A nanobody against 4a-hydroxytetrahydrobiopterin dehydratase

This site asks a binder to cover nonpolar side chains while accommodating the charges right beside them, and to satisfy the exposed backbone of a strand lying next to a helix. The target is 4a-hydroxytetrahydrobiopterin dehydratase from Piscirickettsiaceae, and the binder is a nanobody of 113 residues. Every structure and outcome here was computed, and none was measured at the bench.

Target sequence: MTLSDNSPWKVKQRPASMEAKFIFDSYEQLRTFLDDVAEQAEALSHHPNVSFGRDYASLVIYSQDGELTDLDYQLAERIEAGFQKVQQG

Starting nanobody: QVQLQESGGGLVQPGGSLRLSCAASGTILSLGANGWYRQAPGKERELVASIYPGGTAYYAESVEGRFTISRDNVKNTLYLQMNSLKPEDTAMYYCRDDRTNSWGQGTQVTVSS

The predicted pose of the binder on its target:
């Protein structure tokens, strides 16, 4: 599984992880995004590290097994889809 | 009718700690997301921390590592443990139950030397 050139995710090593920062036009978009992240993380039993400010959220997905797997990429894709959804609304 | 009542605010020196409580009636907090918000004078109300039905918690970067949100489902009470308080944490703090769009009346936290 690979990331597009326009992906918000940056792949890191030591530890193997994916990092992204998402910017929002409103507090309501941020809050809706956070709710969706929690829902997706619970559905996959795979949780990112999340912090947020007034108009942004910073996320890190750490590999569970020392290297990135399909599960990590699935979570990243679902989170990105949630971001795209709040941008449309 | 839903009622949320905050308590535990007060005046504290920098570096101190406070524990805020939000007792809920007329709703079951664990059925939805809950949050602590704050509003400083002249600023917009902002989310500080949220907790979800499964126990997942997210934090504003400005408070991460210092504040801990938790919920006691038996007492139907939301908590915010605030450690290492700074003057910039001074604000009115509100709890919210997202499912019912219900807010408490707020409790003042003042951090000054």
């Amino acid at each position: 599984m690979t990331l597009s050139d326009n992906s918000p995710w940056k792949v890191k090593q030591r530890p193997a992880s994916m990092e992204a920062k998402f910017i929002f036009d409103s507090y309501e978009q941020l809050r809706t995004f956070l709710d969706d992240v929690a829902e997706q993380a619970e559905a996959l039993s795979h949780h990112p590290n999340v912090s947020f400010g007034r108009d942004y959220a910073s996320l890190v997905i750490y590999s569970q097994d020392g290297e990135l797997t399909d599960l990590d990429y699935q979570l990243a894709e679902r989170i990105e889809a949630g971001f795209q959804k709040v941008q449309q609304g | 009718q839903v009622q949320l009542q905050e308590s535990g605010g007060g005046l504290v020196q920098p570096g101190g700690s406070l524990r805020l409580s939000c007792a809920a009636s007329g709703t079951i907090l664990s059925l939805g997301a809950n949050g602590w918000y704050r509003q400083a004078p002249g600023k917009e109300r902002e989310l500080v921390a949220s907790i979800y039905p499964g126990g997942t918690a997210y934090y504003a970067e400005s408070v991460e590592g210092r504040f801990t949100i938790s919920r006691d489902n038996v007492k139907n009470t939301l908590y915010l443990q605030m450690n290492s308080l700074k003057p910039e944490d001074t604000a009115m703090y509100y709890c919210r139950d997202d499912r019912t769009n219900s807010w408490g009346q707020g409790t003042q936290v003042t951090v000054s030397s």

Numbering is sequential along each chain rather than by an antibody scheme, and residues are the nanobody's unless marked as the target's. At the start, CDR2 lay against the helix, with Y52 on target D35 and A38, T56 reaching target E42, and Y58 spanning helix and strand. Y59 and framework E61 made backbone hydrogen bonds to target F52, while Y37 and D98 engaged target R31. Each mutant was made from the best design so far, the template.

The first mutant carried A33K in CDR1 and T56L in CDR2. A33 had no stable contact, and T56 hydrogen-bonded to target E42. The predicted verdict was improved binding, and this became the template. K33 formed a salt bridge with target D35, while L56 traded the hydrogen bond for packing against target A38 and H47. Y58 lost its contact with target F52. Charge pairing and added nonpolar burial could each explain the gain.

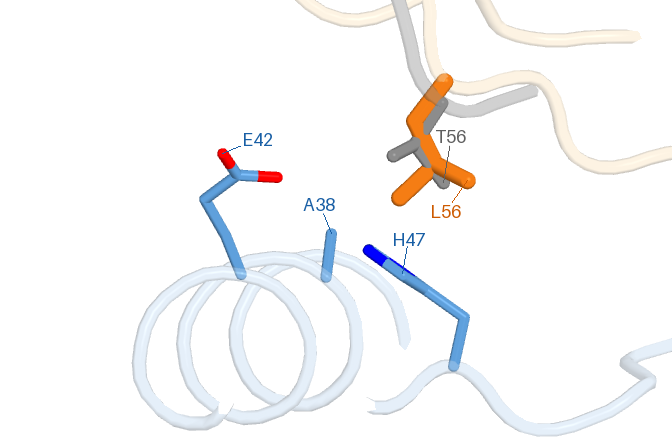
T56L beside target A38, E42 and H47, with the old side chain gray, the new one orange and target residues blue. Here and below, any dashes link polar atoms that lie close in one sampled model; only those that persist from model to model count as bonds in the text.

Next came Y52F, L56G and Y59K. Y52 hydrogen-bonded to target D35, L56 covered target A38 and H47, and Y59 paired with the backbone of target F52. Following these changes, the complex showed severely impaired predicted binding and had no reliable binding mode. Removing both the hydroxyl at 52 and the side chain at 56 probably loosened the hold on the helix.

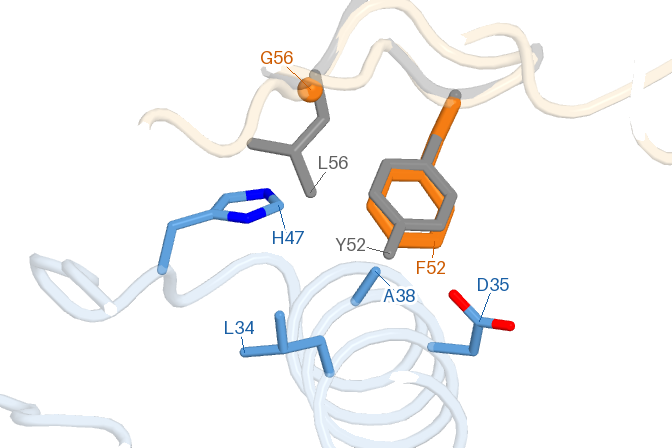
Y52F and L56G overlaid on the template's pose, near target D35, A38 and H47.

K33P, L56T and Y58N altered the lysine paired with target D35, the leucine on target A38 and H47, and the tyrosine against target L34, V37, A38 and V50. Modelled binding was greatly impaired, and the nanobody could not be placed with confidence. Proline cannot make the salt bridge, and the smaller polar residues presumably covered the nonpolar surface poorly.

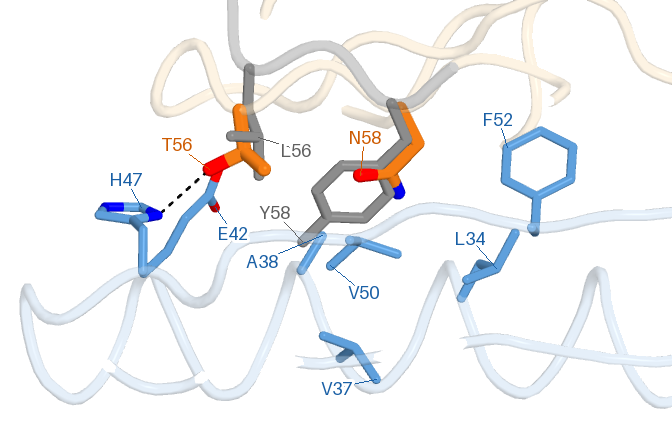
Y58N and L56T with target L34, V37, A38, H47 and V50.

Y58E and Y59G replaced neighbouring tyrosines, one on that nonpolar patch and one bonded to the target strand. Honestly, this mutant looked like a large step backward in the prediction, with no convincing complex. Burying a carboxylate is costly, and glycine may have made the pairing backbone too flexible.

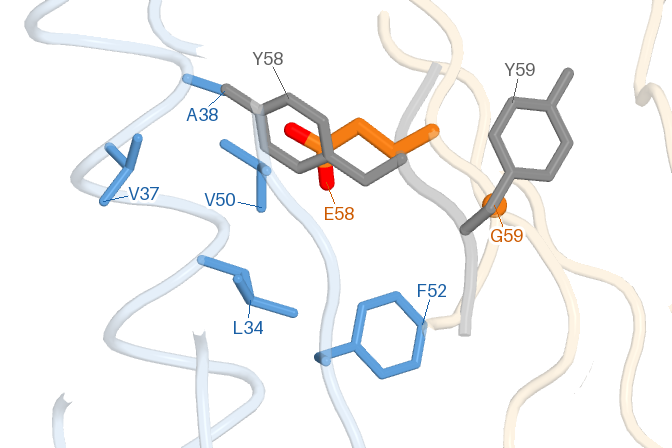
Y58E and Y59G overlaid on the template's pose, near target L34, V37, V50 and F52.

K33F, L56F and Y58W put large aromatics at the positions touching target D35, target H47 and the nonpolar patch, respectively. By the calculation, this mutant should bind far less avidly than the template. No dependable arrangement emerged. Crowding is a plausible cause, as is the loss of the lysine's charge.

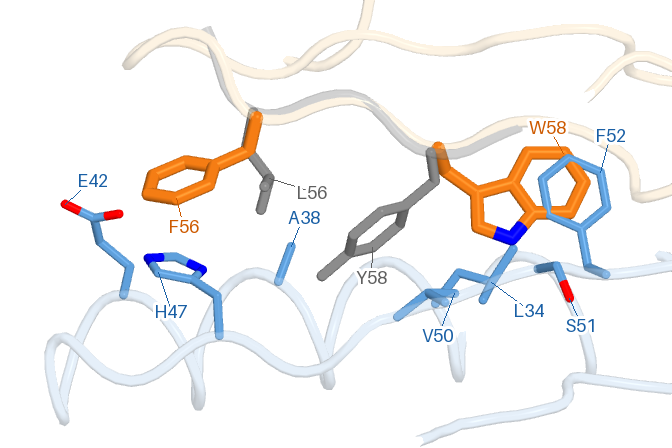
Y58W and L56F overlaid on the template's pose, near target A38, H47, V50 and F52.

Y52W enlarged the ring on target D35 and A38, while R96K changed a CDR3 arginine lying close to the like charge of target R31. The computed verdict was sharply reduced binding, with the docking left uncertain. Lysine would retain any repulsion, and tryptophan may have been unable to reproduce the tyrosine's hydrogen bond geometry.

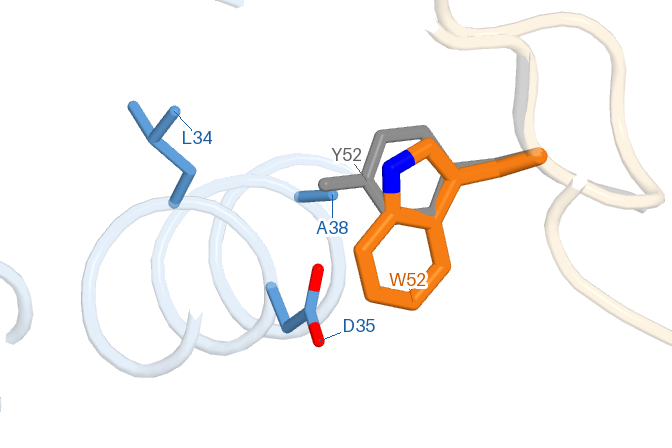
Y52W overlaid on the template's pose, near target L34, D35 and A38.

Another mutant combined L56G, Y58F and Y59W. L56 rested on target A38 and H47, Y58 supplemented its packing with a hydrogen bond to the backbone of target A38, and Y59 paired with the strand. Following these changes, predicted binding was much weaker and the interface was unresolved. The aromatic swaps look conservative, but their effects cannot be separated from the loss of the leucine.

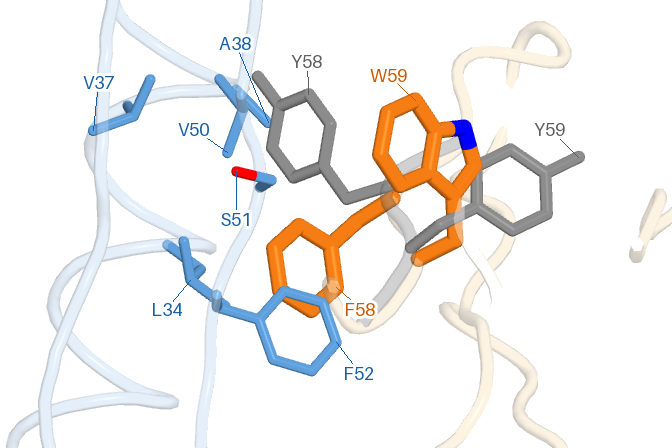
Y58F and Y59W overlaid on the template's pose, near target A38, V50, S51 and F52.

Y52N and Y58F changed the tyrosines hydrogen-bonded to target D35 and the backbone of target A38. Binding was predicted to be badly impaired, and no trustworthy contacts could be read. Asparagine is polar, but it probably lacked the reach and packing surface of the ring at 52.

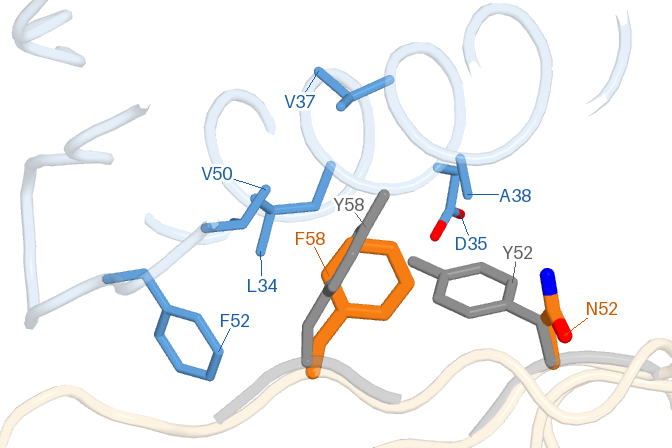
Y58F and Y52N overlaid on the template's pose, near target D35, A38 and V50.

Y52F and Y58W revisited the same pair, on target D35 and the nonpolar patch. Frankly, the computed result looked like a major setback, with no settled orientation. Phenylalanine cannot hydrogen-bond to the aspartate, and tryptophan may have been too bulky between helix and strand.

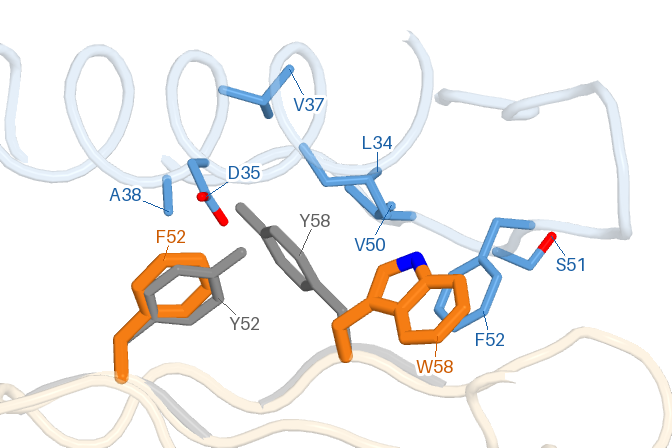
Y58W and Y52F overlaid on the template's pose, near target L34, D35, A38 and V50.

Y52R, Y59W and R96S changed residues facing target D35, F52 and R31, respectively. This mutant was expected to bind much less avidly than the template, and its placement was unreliable. Offering the aspartate a cation and removing a repulsion both sound favourable, but perhaps a flexible arginine could not replace the tyrosine's flat packing.

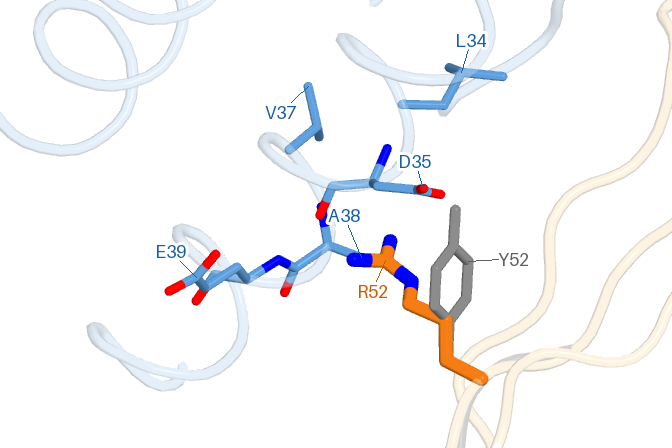
Y52R overlaid on the template's pose, near target D35, A38 and E39.

K33S, L56G and Y58F trimmed the side chains that paired with target D35, covered target H47 and hydrogen-bonded to target A38. The verdict was a steep fall in predicted binding, without a credible complex. Too many interactions were probably surrendered at once.

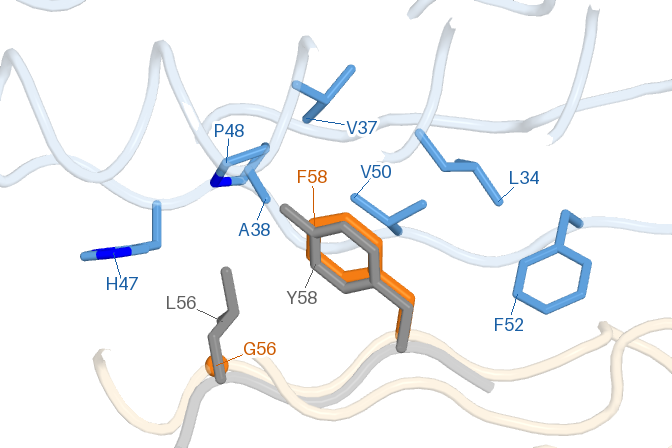
Y58F and L56G with target V37, A38, H47, P48 and V50.

Then came K33Y, P53G and D98N. In the template, K33 bridged to target D35, whereas neither P53 nor D98 held a persistent contact. Following these changes, the modelled complex showed heavily impaired binding and no well-defined geometry. The missing positive charge may have mattered, and glycine in place of proline may have loosened CDR2.

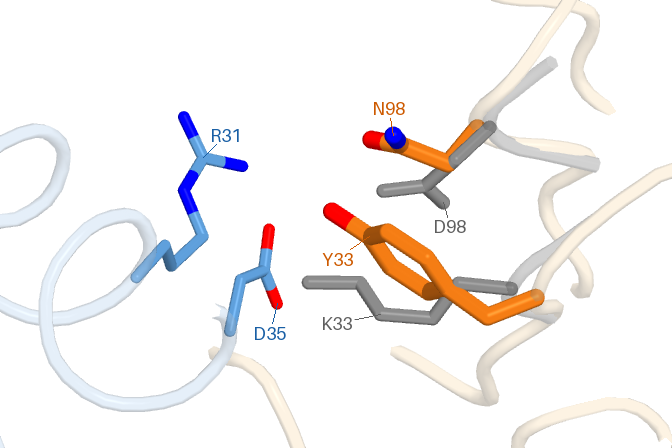
K33Y and D98N overlaid on the template's pose, near target R31 and D35.

K33N and Y58D replaced the partner of target D35 and the ring on the nonpolar patch. Computed binding was severely impaired, leaving no interface firm enough to interpret. An aspartate among hydrophobic residues, close to an acidic helix, seems a likely liability.

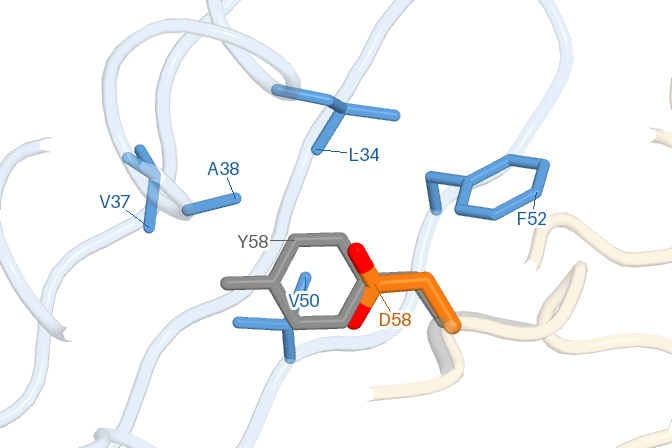
Y58D overlaid on the template's pose, near target L34, V37, A38 and V50.

I28D and K33S were both in CDR1, where I28 had no regular contact and K33 paired with target D35. Honestly, this mutant looked like a step backward in predicted binding. S33 only grazed target D35, and D28 made no lasting contact. D98 gained a salt bridge to target R31, while L47 lost a backbone hydrogen bond to target Y27. Losing the lysine is the simplest explanation, although an indirect effect of D28 remains possible.

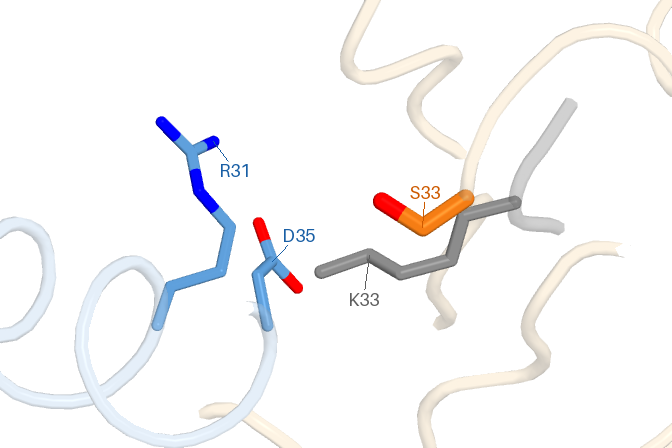
K33S with target R31 and D35.

Y58H and R96Y changed the tyrosine on the nonpolar patch and the arginine near target R31. According to the prediction, this mutant should bind far less avidly than the template, and its position on the target was in doubt. The smaller, more polar histidine may have suited the patch poorly, outweighing any relief of repulsion at 96.

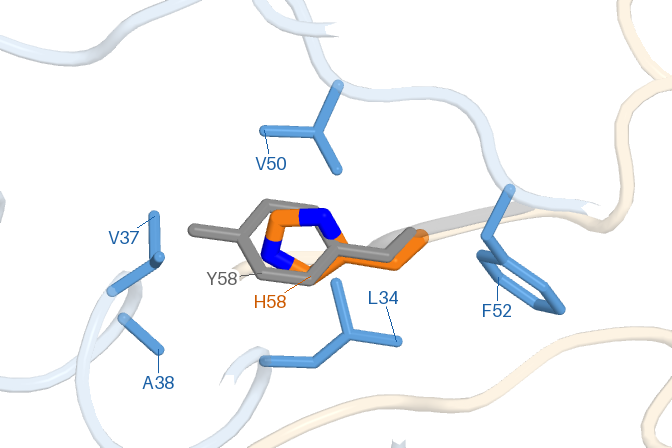
Y58H overlaid on the template's pose, near target L34, V37, A38, V50 and F52.

The following mutant combined A57T and Y58V in CDR2 with N101G in CDR3. A57 and N101 had no consistent contacts, while Y58 lay on target L34, V37, A38 and V50. The predicted verdict was improved binding, and this mutant became the template. V58 packed against target V50 and F52, T57 just brushed target V50, and G101 stayed out of steady contact. L56 extended its packing to target V37 and P48, and Y59 added a backbone hydrogen bond with target V50.

There were losses too. The hydrogen bond from Y58 went, as did a salt bridge from E46 to target R54 and the bond from L47 to target Y27. K33 kept its salt bridge but no longer packed against target D35. My reading is that compact, strand-favouring valine let CDR2 settle closer along the target strand, though the accompanying changes may share the credit.

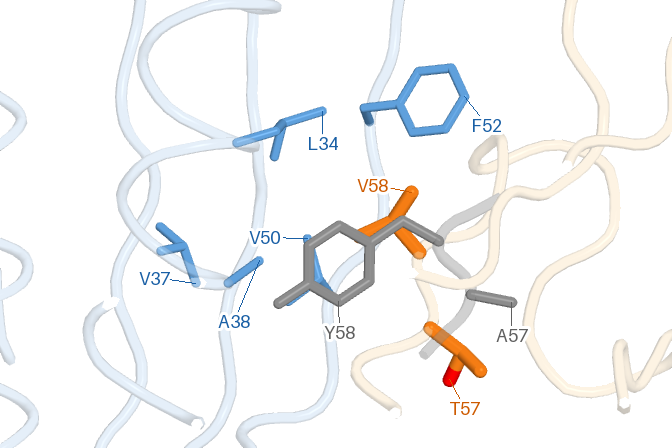
Y58V and A57T with target L34, V37, A38, V50 and F52.

K33N, G54R and T57I replaced the lysine bridging to target D35, a glycine skimming target E42 and H47, and the threonine lightly touching target V50. Following these changes, the complex showed greatly impaired predicted binding. N33 hydrogen-bonded to target D35, R54 packed against target E42 and formed a salt bridge with it, and I57 still only grazed target V50. D98 gained a salt bridge to target R31, while E64 lost its packing on target S51. Losing the charge at 33 may have contributed, but these contacts do not explain so large a drop.

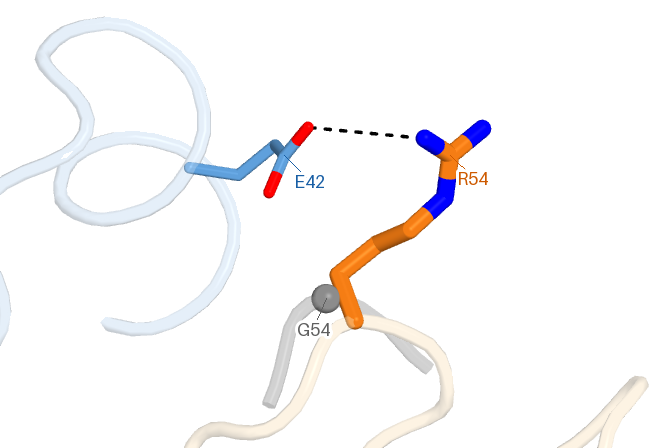
G54R with target E42.

Y52F, L56I and V58A altered the tyrosine bonded to target D35, the leucine on target V37, A38, H47 and P48, and the valine on target V50 and F52. Modelled binding was severely impaired, with no reliable placement. The missing hydroxyl, altered branching and reduced nonpolar surface could all have contributed.

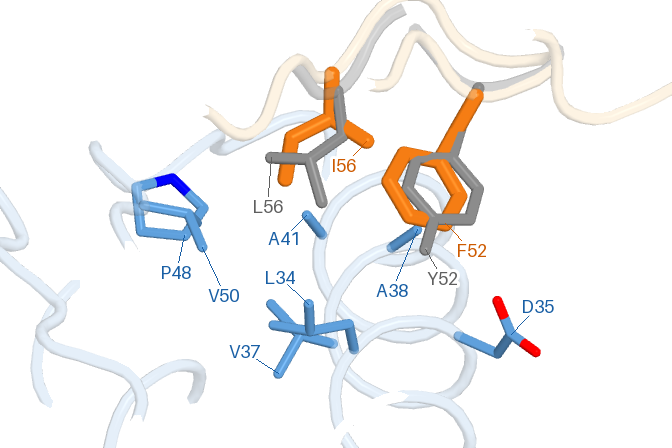
L56I and Y52F with target D35, V37, A38, P48 and V50.

The best design overall carried A33K, T56L, A57T, Y58V and N101G. It was predicted to bind far better than the starting nanobody, through a confidently modelled interface.

Final nanobody: QVQLQESGGGLVQPGGSLRLSCAASGTILSLGKNGWYRQAPGKERELVASIYPGGLTVYAESVEGRFTISRDNVKNTLYLQMNSLKPEDTAMYYCRDDRTGSWGQGTQVTVSS

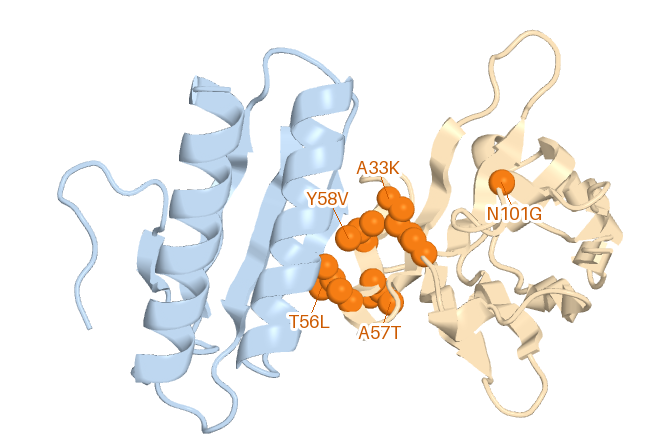
The whole final complex, with the target pale blue, the nanobody pale orange and the side chains that differ from the start as orange spheres.

Against this target, the predictions favour meeting target D35 with both a positive charge at 33 and a hydrogen-bonding tyrosine at 52. Every mutant that replaced K33 or Y52 fared worse, although each carried other changes too. They also favour moderately sized aliphatic side chains on the nonpolar surface, with leucine at 56 over target V37, A38, H47 and P48, and valine at 58 against target V50 and F52. The backbones of 59 and 61 pair with the target strand, supported by framework L47 and A60 on target F52. The things to avoid, with the caution that no change was tested alone, appear to be a neutral residue at 33, loss of the tyrosine at 52, glycine or a bulky ring at 56, and acidic, small polar or oversized side chains at 58.